Residue replacements in a minibinder against a Chryseobacterium YD repeat-containing protein

The target is a YD repeat-containing protein from Chryseobacterium.

Target sequence: MLFIFNLRKQGEVGVTVQERFEYDSQNRLVKHYHQVDNNPEELLAENTYNDLSQLVNKKVGSTSGSAPLQSIDYDYNIRGWMTEINKNQMAATDLGGKLFSYKIKYTSREGIENPDTAQFSGKNVVPKYNGNIAEVDWRAVESIGANPSTTPKRYGYAYDKINRLTAGFYQNPQNPNSKENTESLAYDL

Starting binder sequence: DDDDDDDDEFELLAARFSRLFRDRPGGRVKFYIFLALRDVFKNQGIDVDDFEFIFRQIIRHLS

Backbone model:
């Protein structure tokens, strides 16, 4: 199936996007091809599902001979929420050749806290029971051959009473009490 | 504005990030992280603006 989108902001050159999709006999997306403008078509994703129709593997890559094909593994909790990406490589040297590993915490959290209650008054990382993210851990590399810290980076998220994301708190593993890269969002009252 | 279709916002992000990251050092890593998270977050009902906020935090702290 082919879709063509013409994307434009005023004063910018338009972008043409062509999307092509292939489905299995259960109508689940298996292959997603993408072409931006006149660039070569790329196989953006190739998907594999379990018996519950949850995505358990995604292969990503390009048709370029220099870009590696990455294989991304997913795990879920009993509620069907994704909890981990590439979990077997989280503790591995150089992530075992993966580009990243990711862990999402919803109803449990491991202890990131509001780093400055005066600056971020009333913004706390608390368990979330609605599928919103409370806390994440990750490791990633910017390029093949990079050797990132074996200690995961951590973010905690605070929400308002109507579940709008209002702050993200970064915990630097080498300085966990620092206020590095902490952000807040403001909404009109 | 002409941005009324919420289903298309994730596809617009995909096109923009592919264009922004394609030929830069480390840019394909960022785009592959985007692809790894997009469909799962969309299927869980995570708002596209919340997803973009979370994604930008991840790529800010790569390595």
């Amino acid at each position: 199936m082919l879709f063509i989108f013409n994307l434009r902001k005023q004063g910018e050159v338009g972008v043409t996007v062509q999307e092509r999709f292939e489905y299995d006999s259960q109508n689940r997306l298996v292959k997603h091809y993408h072409q931006v403008d006149n660039n070569p078509e790329e196989l953006l994703a190739e998907n594999t599902y379990n018996d519950l129709s949850q995505l358990v593997n995604k292969k990503v890559g390009s048709t370029s001979g220099s870009a590696p094909l990455q294989s991304i593994d997913y795990d879920y909790n009993i509620r069907g929420w994704m909890t981990e990406i590439n979990k077997n490589q989280m503790a591995a040297t150089d992530l075992g050749g993966k580009l990243f590993s990711y862990k999402i915490k919803y109803t449990s959290r491991e202890g990131i806290e509001n780093p400055d209650t005066a600056q971020f008054s009333g913004k706390n990382v608390v368990p979330k029971y609605n599928g919103n993210i409370a806390e994440v851990d990750w490791r990633a590399v910017e390029s093949i051959g990079a050797n990132p810290s074996t200690t995961p980076k951590r973010y905690g998220y605070a929400y308002d009473k109507i579940n709008r994301l209002t702050a993200g708190f970064y915990q630097n593993p080498q300085n966990p009490n620092s206020k590095e890269n902490t952000e807040s969002l403001a909404y009109d009252l | 504005d002409d941005d009324d279709d919420d289903d298309d916002e994730f596809e617009l992000l995909a096109a923009r990030f592919s264009r922004l990251f394609r030929d830069r050092p480390g840019g394909r890593v960022k785009f592959y992280i985007f692809l790894a998270l997009r469909d799962v977050f969309k299927n869980q009902g995570i708002d596209v603006d919340d997803f973009e906020f979370i994604f930008r935090q991840i790529i800010r702290h790569l390595s």

All structures and effects on binding described here are computed, not measured.

1. The starting binder serves as the parent, and its glutamate 11, in helix 1, is changed to arginine. Glu11 lies near the like-charged target Glu19. The replacement is predicted to be neutral and is not kept. Arg11 only grazes Glu19, which may explain why reversing the charge brings no benefit.

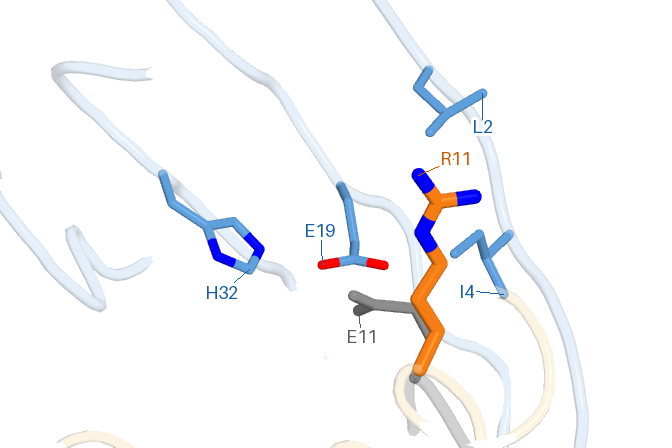
Glutamate 11 to arginine, with the old side chain in gray, the new one in orange, and target Leu2, Ile4, Glu19 and His32 in blue. Dashes in these pictures mark polar contacts in a single prediction; the text counts only contacts that most of the models share.

2. In helix 3, isoleucine 54, which rests against target Tyr157, is changed to proline. The design scores level with the parent, which is retained. Pro54 touches target Tyr157 and Leu165, while contacts along helix 2 rearrange. Proline usually strains a helix, but its nonpolar ring appears to supply adequate packing here.

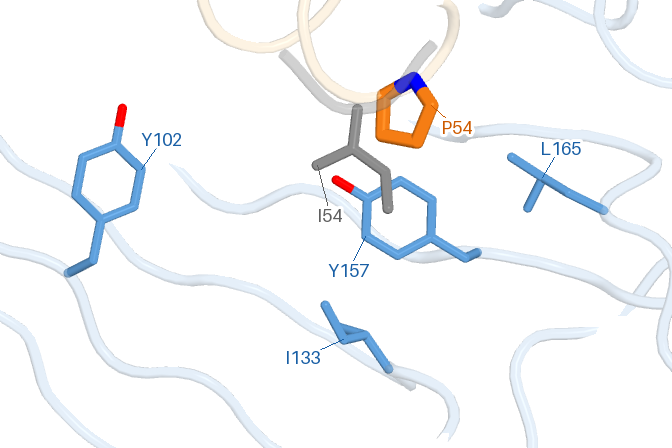
Isoleucine 54 to proline, with target Tyr102, Ile133, Tyr157 and Leu165.

3. Arginine 60, a helix 3 residue that forms a salt bridge with target Glu183, is changed to serine. The computed effect is neutral, and the parent stands. Ser60 has no persistent target contact, suggesting that the salt bridge contributes little.

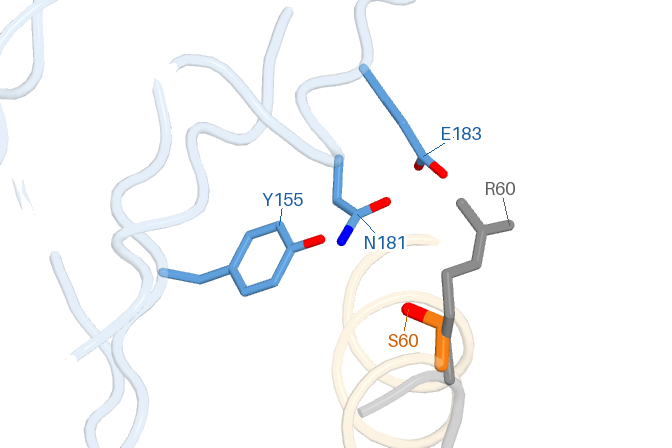
Arginine 60 to serine, with target Tyr155, Asn181 and Glu183.

4. Arginine 28, early in helix 2 and without a stable target contact, is changed to proline. This design outperforms the parent in silico and becomes the new parent. Pro28 meets target Met1 and the binder shifts, bringing its Phe31, Tyr32 and Leu37 against target Phe5, Gln70 and Phe100, respectively, while some other contacts lapse. The gain may reflect this reseating once a long, charged side chain gives way to a compact, nonpolar one.

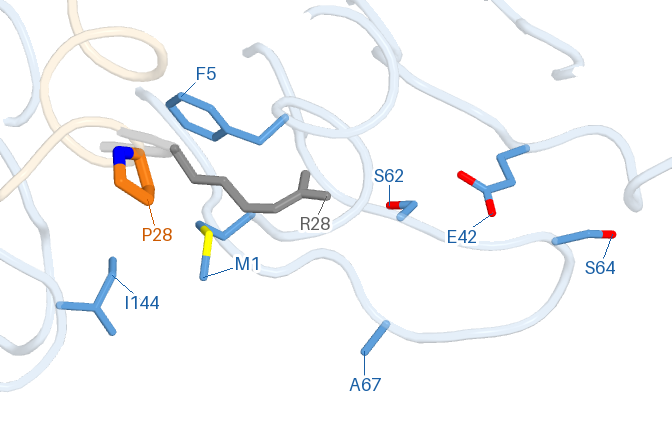
Arginine 28 to proline, with nearby target residues including Met1, Phe5 and Ile144.

5. Helix 2 receives two replacements, valine 29 to isoleucine and tyrosine 32 to asparagine. Val29 touches target Val141, Ser143 and Ile144, and Tyr32 lies among target Val60, Gln70, Ile72, Leu99 and Phe100. The design scores far below the parent and is discarded. Ile29 keeps the valine's partners and adds target Leu99, whereas Asn32 retains only Leu99. Loss of the aromatic ring from a largely hydrophobic patch is the likelier cause, although neither replacement is isolated.

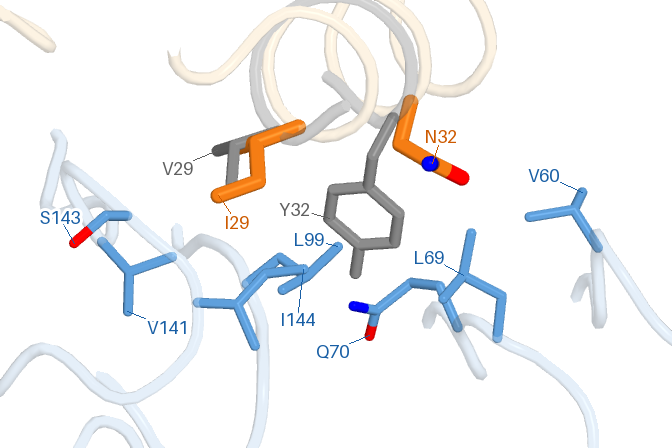
Valine 29 to isoleucine and tyrosine 32 to asparagine, with target residues including Val60, Gln70, Leu99 and Ile144.

6. Aspartate 6 in helix 1 is changed to valine, and aspartate 49 in helix 3 to glutamate. Neither aspartate engages the target consistently. The pair is predicted to be neutral and is not carried forward. Both new side chains also stay clear of the target, consistent with positions outside the interface.

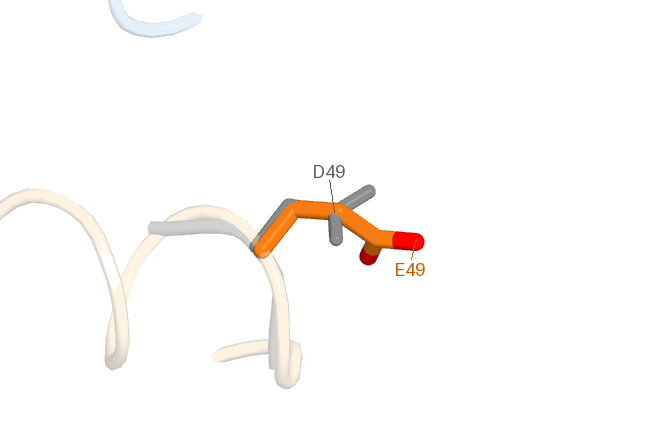
Aspartate 49 to glutamate, with no target residue close enough to be drawn.

7. Serine 18 in helix 1 is changed to threonine, and leucine 62 in the C-terminal loop to phenylalanine. Ser18 has no lasting contact, while Leu62 brushes target Ala140, Val141, Glu142, Ser149 and Lys153. The combination is computed to be strongly unfavorable and is dropped. Thr18 remains free, and Phe62 presses against target Ala140, Val141 and Glu142. The binder moves, and helix 2 loses contacts with target Phe5, Gln70 and Ile144. The bulkier ring may displace it, though an effect of Thr18 cannot be excluded.

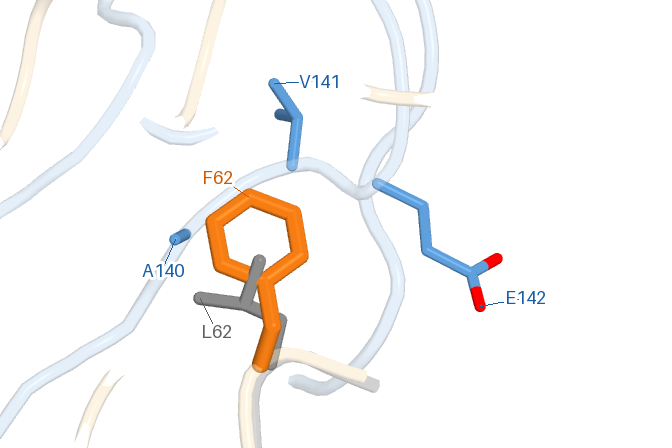
Leucine 62 to phenylalanine, with target Ala140, Val141 and Glu142.

8. This design combines leucine 35 to methionine in helix 2 with isoleucine 46 to proline in the following loop. Leu35 lightly touches target Lys58 and Tyr74, and Ile46 has no regular partner. The design underperforms the parent in silico and is set aside. Met35 lies against target Lys58 and Val60, and Pro46 makes no stable contact. The binder shifts, and target Tyr74 loses its hydrogen bond to the binder's Ala36 backbone and its packing with Val40. Either the longer side chain or a stiffened loop could be responsible.

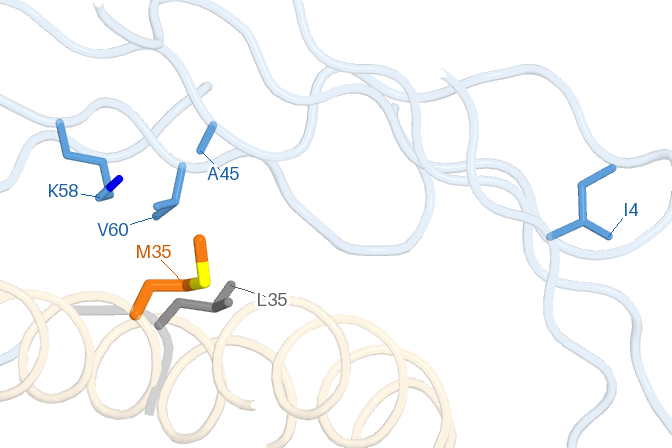
Leucine 35 to methionine, with target Ile4, Ala45, Lys58 and Val60.

9. Tyrosine 32 is changed to arginine, and isoleucine 58 in helix 3 to valine. Tyr32 occupies the target patch around Val60, Ile72 and Leu99, and Ile58 contacts target Phe100, Tyr102 and Trp138. Together the replacements are predicted to be strongly deleterious, and neither is kept. Arg32 touches only Leu99, and the shorter Val58 no longer reaches Phe100. Both changes thin the hydrophobic packing, so both may contribute.

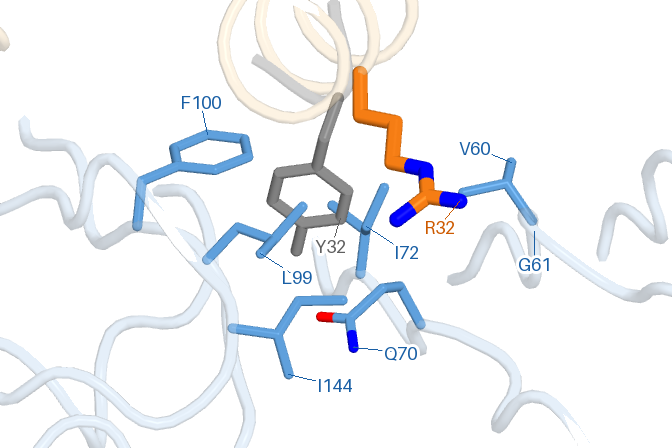
Tyrosine 32 to arginine, with target residues including Val60, Ile72, Leu99 and Phe100.

10. In helix 2, aspartate 39 is changed to glycine and phenylalanine 41 to leucine. Asp39 forms a salt bridge with target Lys58, and Phe41 sits against target Tyr102, Ile104 and Ile133. The design scores far below the parent, which is retained. Gly39 loses the salt bridge, and Leu41 trades the ring's partners for target Met82. The lost charge pair, the reduced packing and glycine's low helix propensity are all plausible causes.

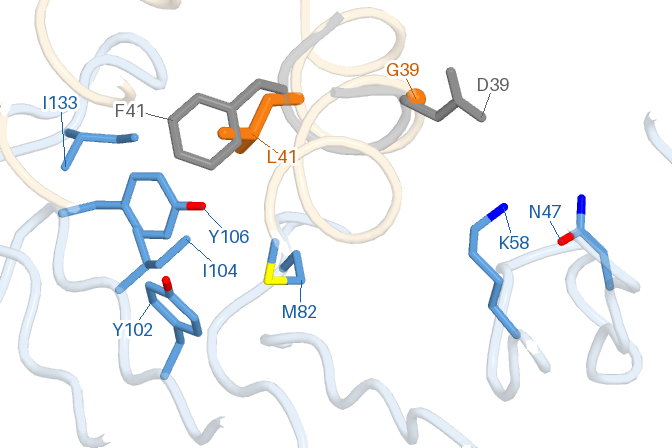
Aspartate 39 to glycine and phenylalanine 41 to leucine, with target residues including Lys58, Met82, Tyr102, Ile104 and Ile133.

11. Isoleucine 46, a loop residue with no persistent target contact, is changed to methionine. No appreciable change is computed, and the parent stands. Met46 just reaches target Ile133, probably too lightly to matter.

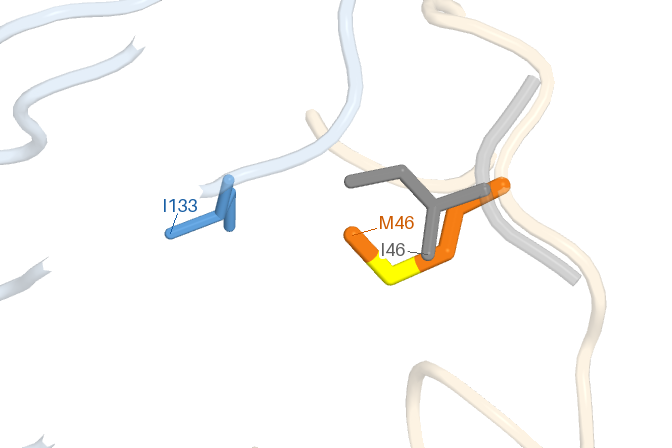
Isoleucine 46 to methionine, with target Ile133.

12. Leucine 20 in helix 1 is changed to glutamate, and phenylalanine 31 in helix 2 to tryptophan. Leu20 has no stable target contact, and Phe31 touches target Phe5. The design scores above the parent and takes its place. Trp31 lies against target Leu44, while Glu20 stays off the target. Binder Leu12 now meets target Leu7, although binder Glu11 and Arg16 approach like charges on the target. The larger indole may seat the binder better, but an indirect contribution from Glu20 is also possible.

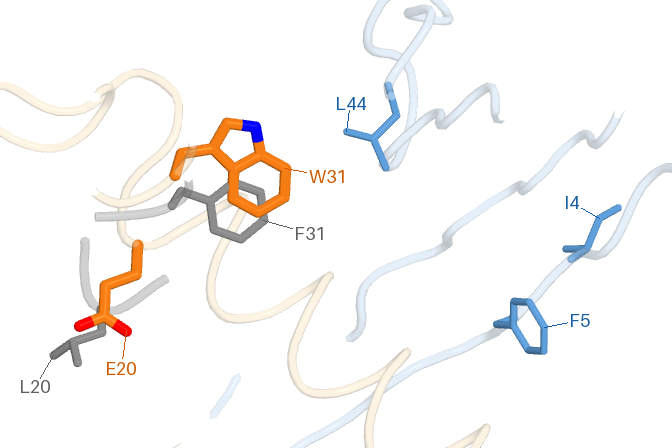
Leucine 20 to glutamate and phenylalanine 31 to tryptophan, with target Ile4, Phe5 and Leu44.

13. Arginine 22, in the loop after helix 1, is changed to leucine, as is alanine 36 in helix 2. Arg22 forms a salt bridge with target Glu42; Ala36 touches target Ile72 and hydrogen-bonds through its backbone to target Tyr74. The pair is computed to be unfavorable and is not kept. Leu36 preserves the alanine's contacts, but Leu22 leaves Glu42, and binder Leu12 parts from target Leu7. The salt bridge may help position helix 1, though crowding by Leu36 could also count.

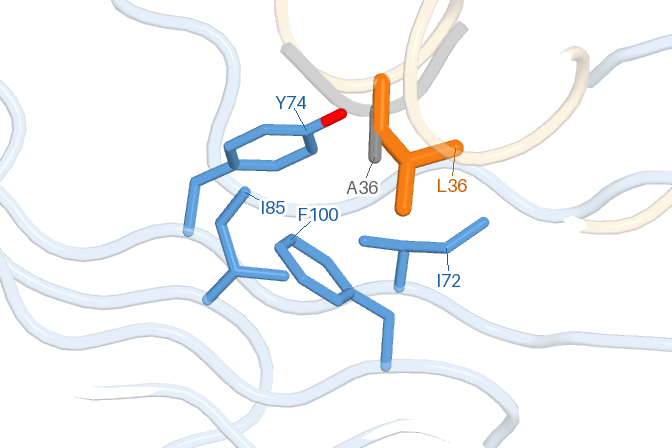
Alanine 36 to leucine, with target Ile72, Tyr74, Ile85 and Phe100.

14. Aspartate 6, still without a target partner in helix 1, is changed to valine on its own. The design scores about the same as the parent and is not adopted. Val6 gains no contact, and as in design 6, the charge here seems unimportant.

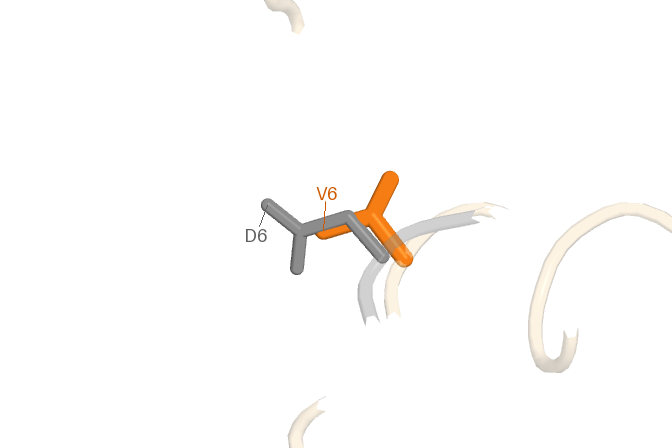
Aspartate 6 to valine, with no target residue near enough to be shown.

15. Serine 18 to threonine is paired with tyrosine 32 to asparagine. Ser18 now skims target His34 and Val36, and Tyr32 contacts target Val60, Gln70, Ile72, Leu99 and Phe100. In silico, the design underperforms the parent by a wide margin and is discarded. Thr18 has no lasting contact, and Asn32 keeps only Val60 and Leu99. As in designs 5 and 9, loss of the ring is the likely cause, although Thr18, shared with design 7, may add to the cost.

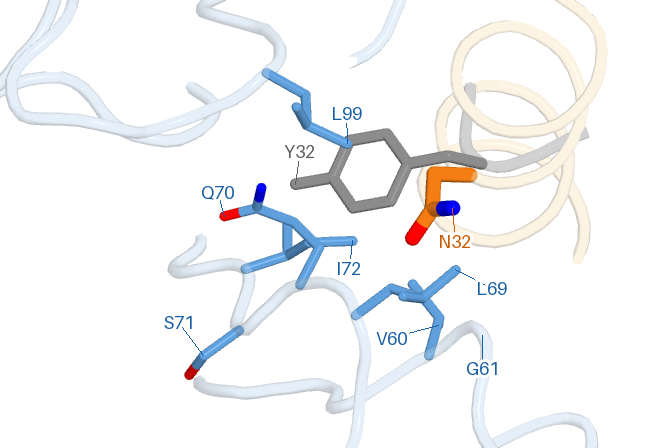
Tyrosine 32 to asparagine, with target residues including Val60, Gln70, Ile72 and Leu99.

16. Aspartate 49 in helix 3, which does not engage the target, is changed to glutamate alone. The replacement is predicted to be neutral, leaving the parent in place. Glu49 likewise finds no partner, and lengthening an acidic side chain outside the interface presumably matters little.

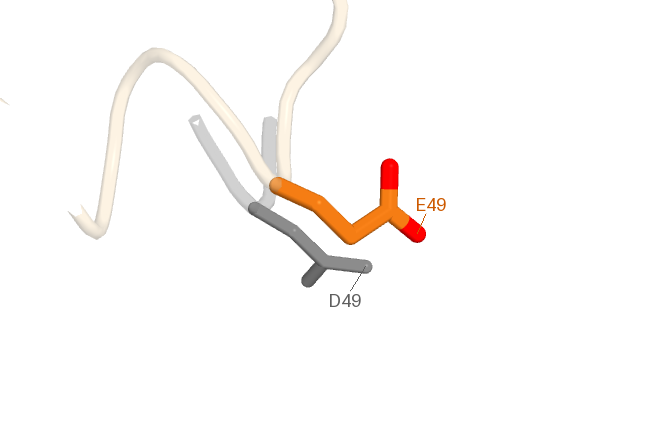
Aspartate 49 to glutamate, with no target residue within drawing range.

17. Arginine 16 in helix 1 is changed to lysine, and proline 28 in helix 2 to isoleucine. Arg16 lies against the like-charged target Lys9, and Pro28 grazes target Ile144. The design scores on a par with the parent, which is retained. Lys16 leaves Lys9 and Ile28 settles against Ile144, while binder Leu12 and Trp31 lose target Leu7 and Leu44. Unless the two effects cancel, this suggests that design 4 owes more to removing arginine than to proline itself.

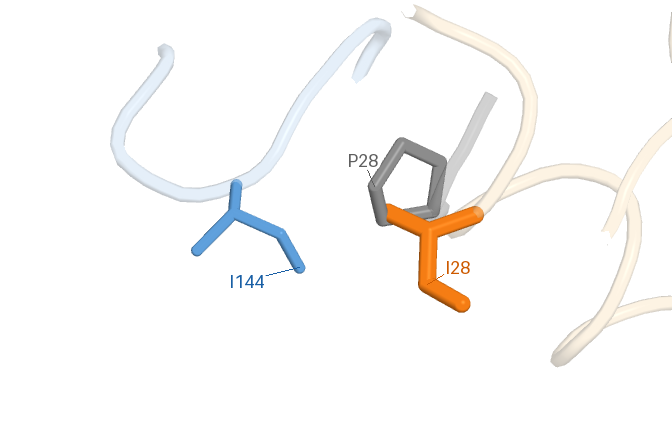
Proline 28 to isoleucine, with target Ile144.

The best design overall is design 12, which carries leucine 20 to glutamate, arginine 28 to proline and phenylalanine 31 to tryptophan. It scores far above the starting binder, and its interface is predicted with confidence.

Final binder sequence: DDDDDDDDEFELLAARFSREFRDRPGGPVKWYIFLALRDVFKNQGIDVDDFEFIFRQIIRHLS

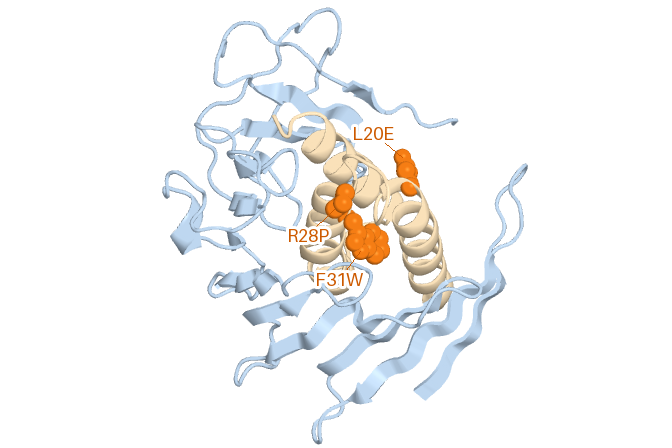
The whole final complex, with the target in pale blue, the binder in pale orange and the side chains that differ from the start as orange spheres.

The predictions favor a binder whose helix 2 presents a broad hydrophobic face. The best-supported preference is an aromatic ring at position 32, against target Val60, Ile72, Leu99 and Phe100, although this position is never varied alone. Also favored are a nonpolar residue at 28 and tryptophan at 31 together with glutamate at 20. Paired replacements argue for keeping binder Leu35, the small Ala36, Phe41 and Ile58, along with Arg22 and Asp39 opposite target Glu42 and Lys58. Binder Gln44, Phe53 and His61 make extensive modelled contacts but are untested, while positions 6, 11, 49, 54 and 60 tolerate the replacements tried. The predictions disfavor designs with asparagine or arginine at 32 and, less certainly, those with threonine at 18, glycine at 39, proline at 46 or a bulky ring at 62.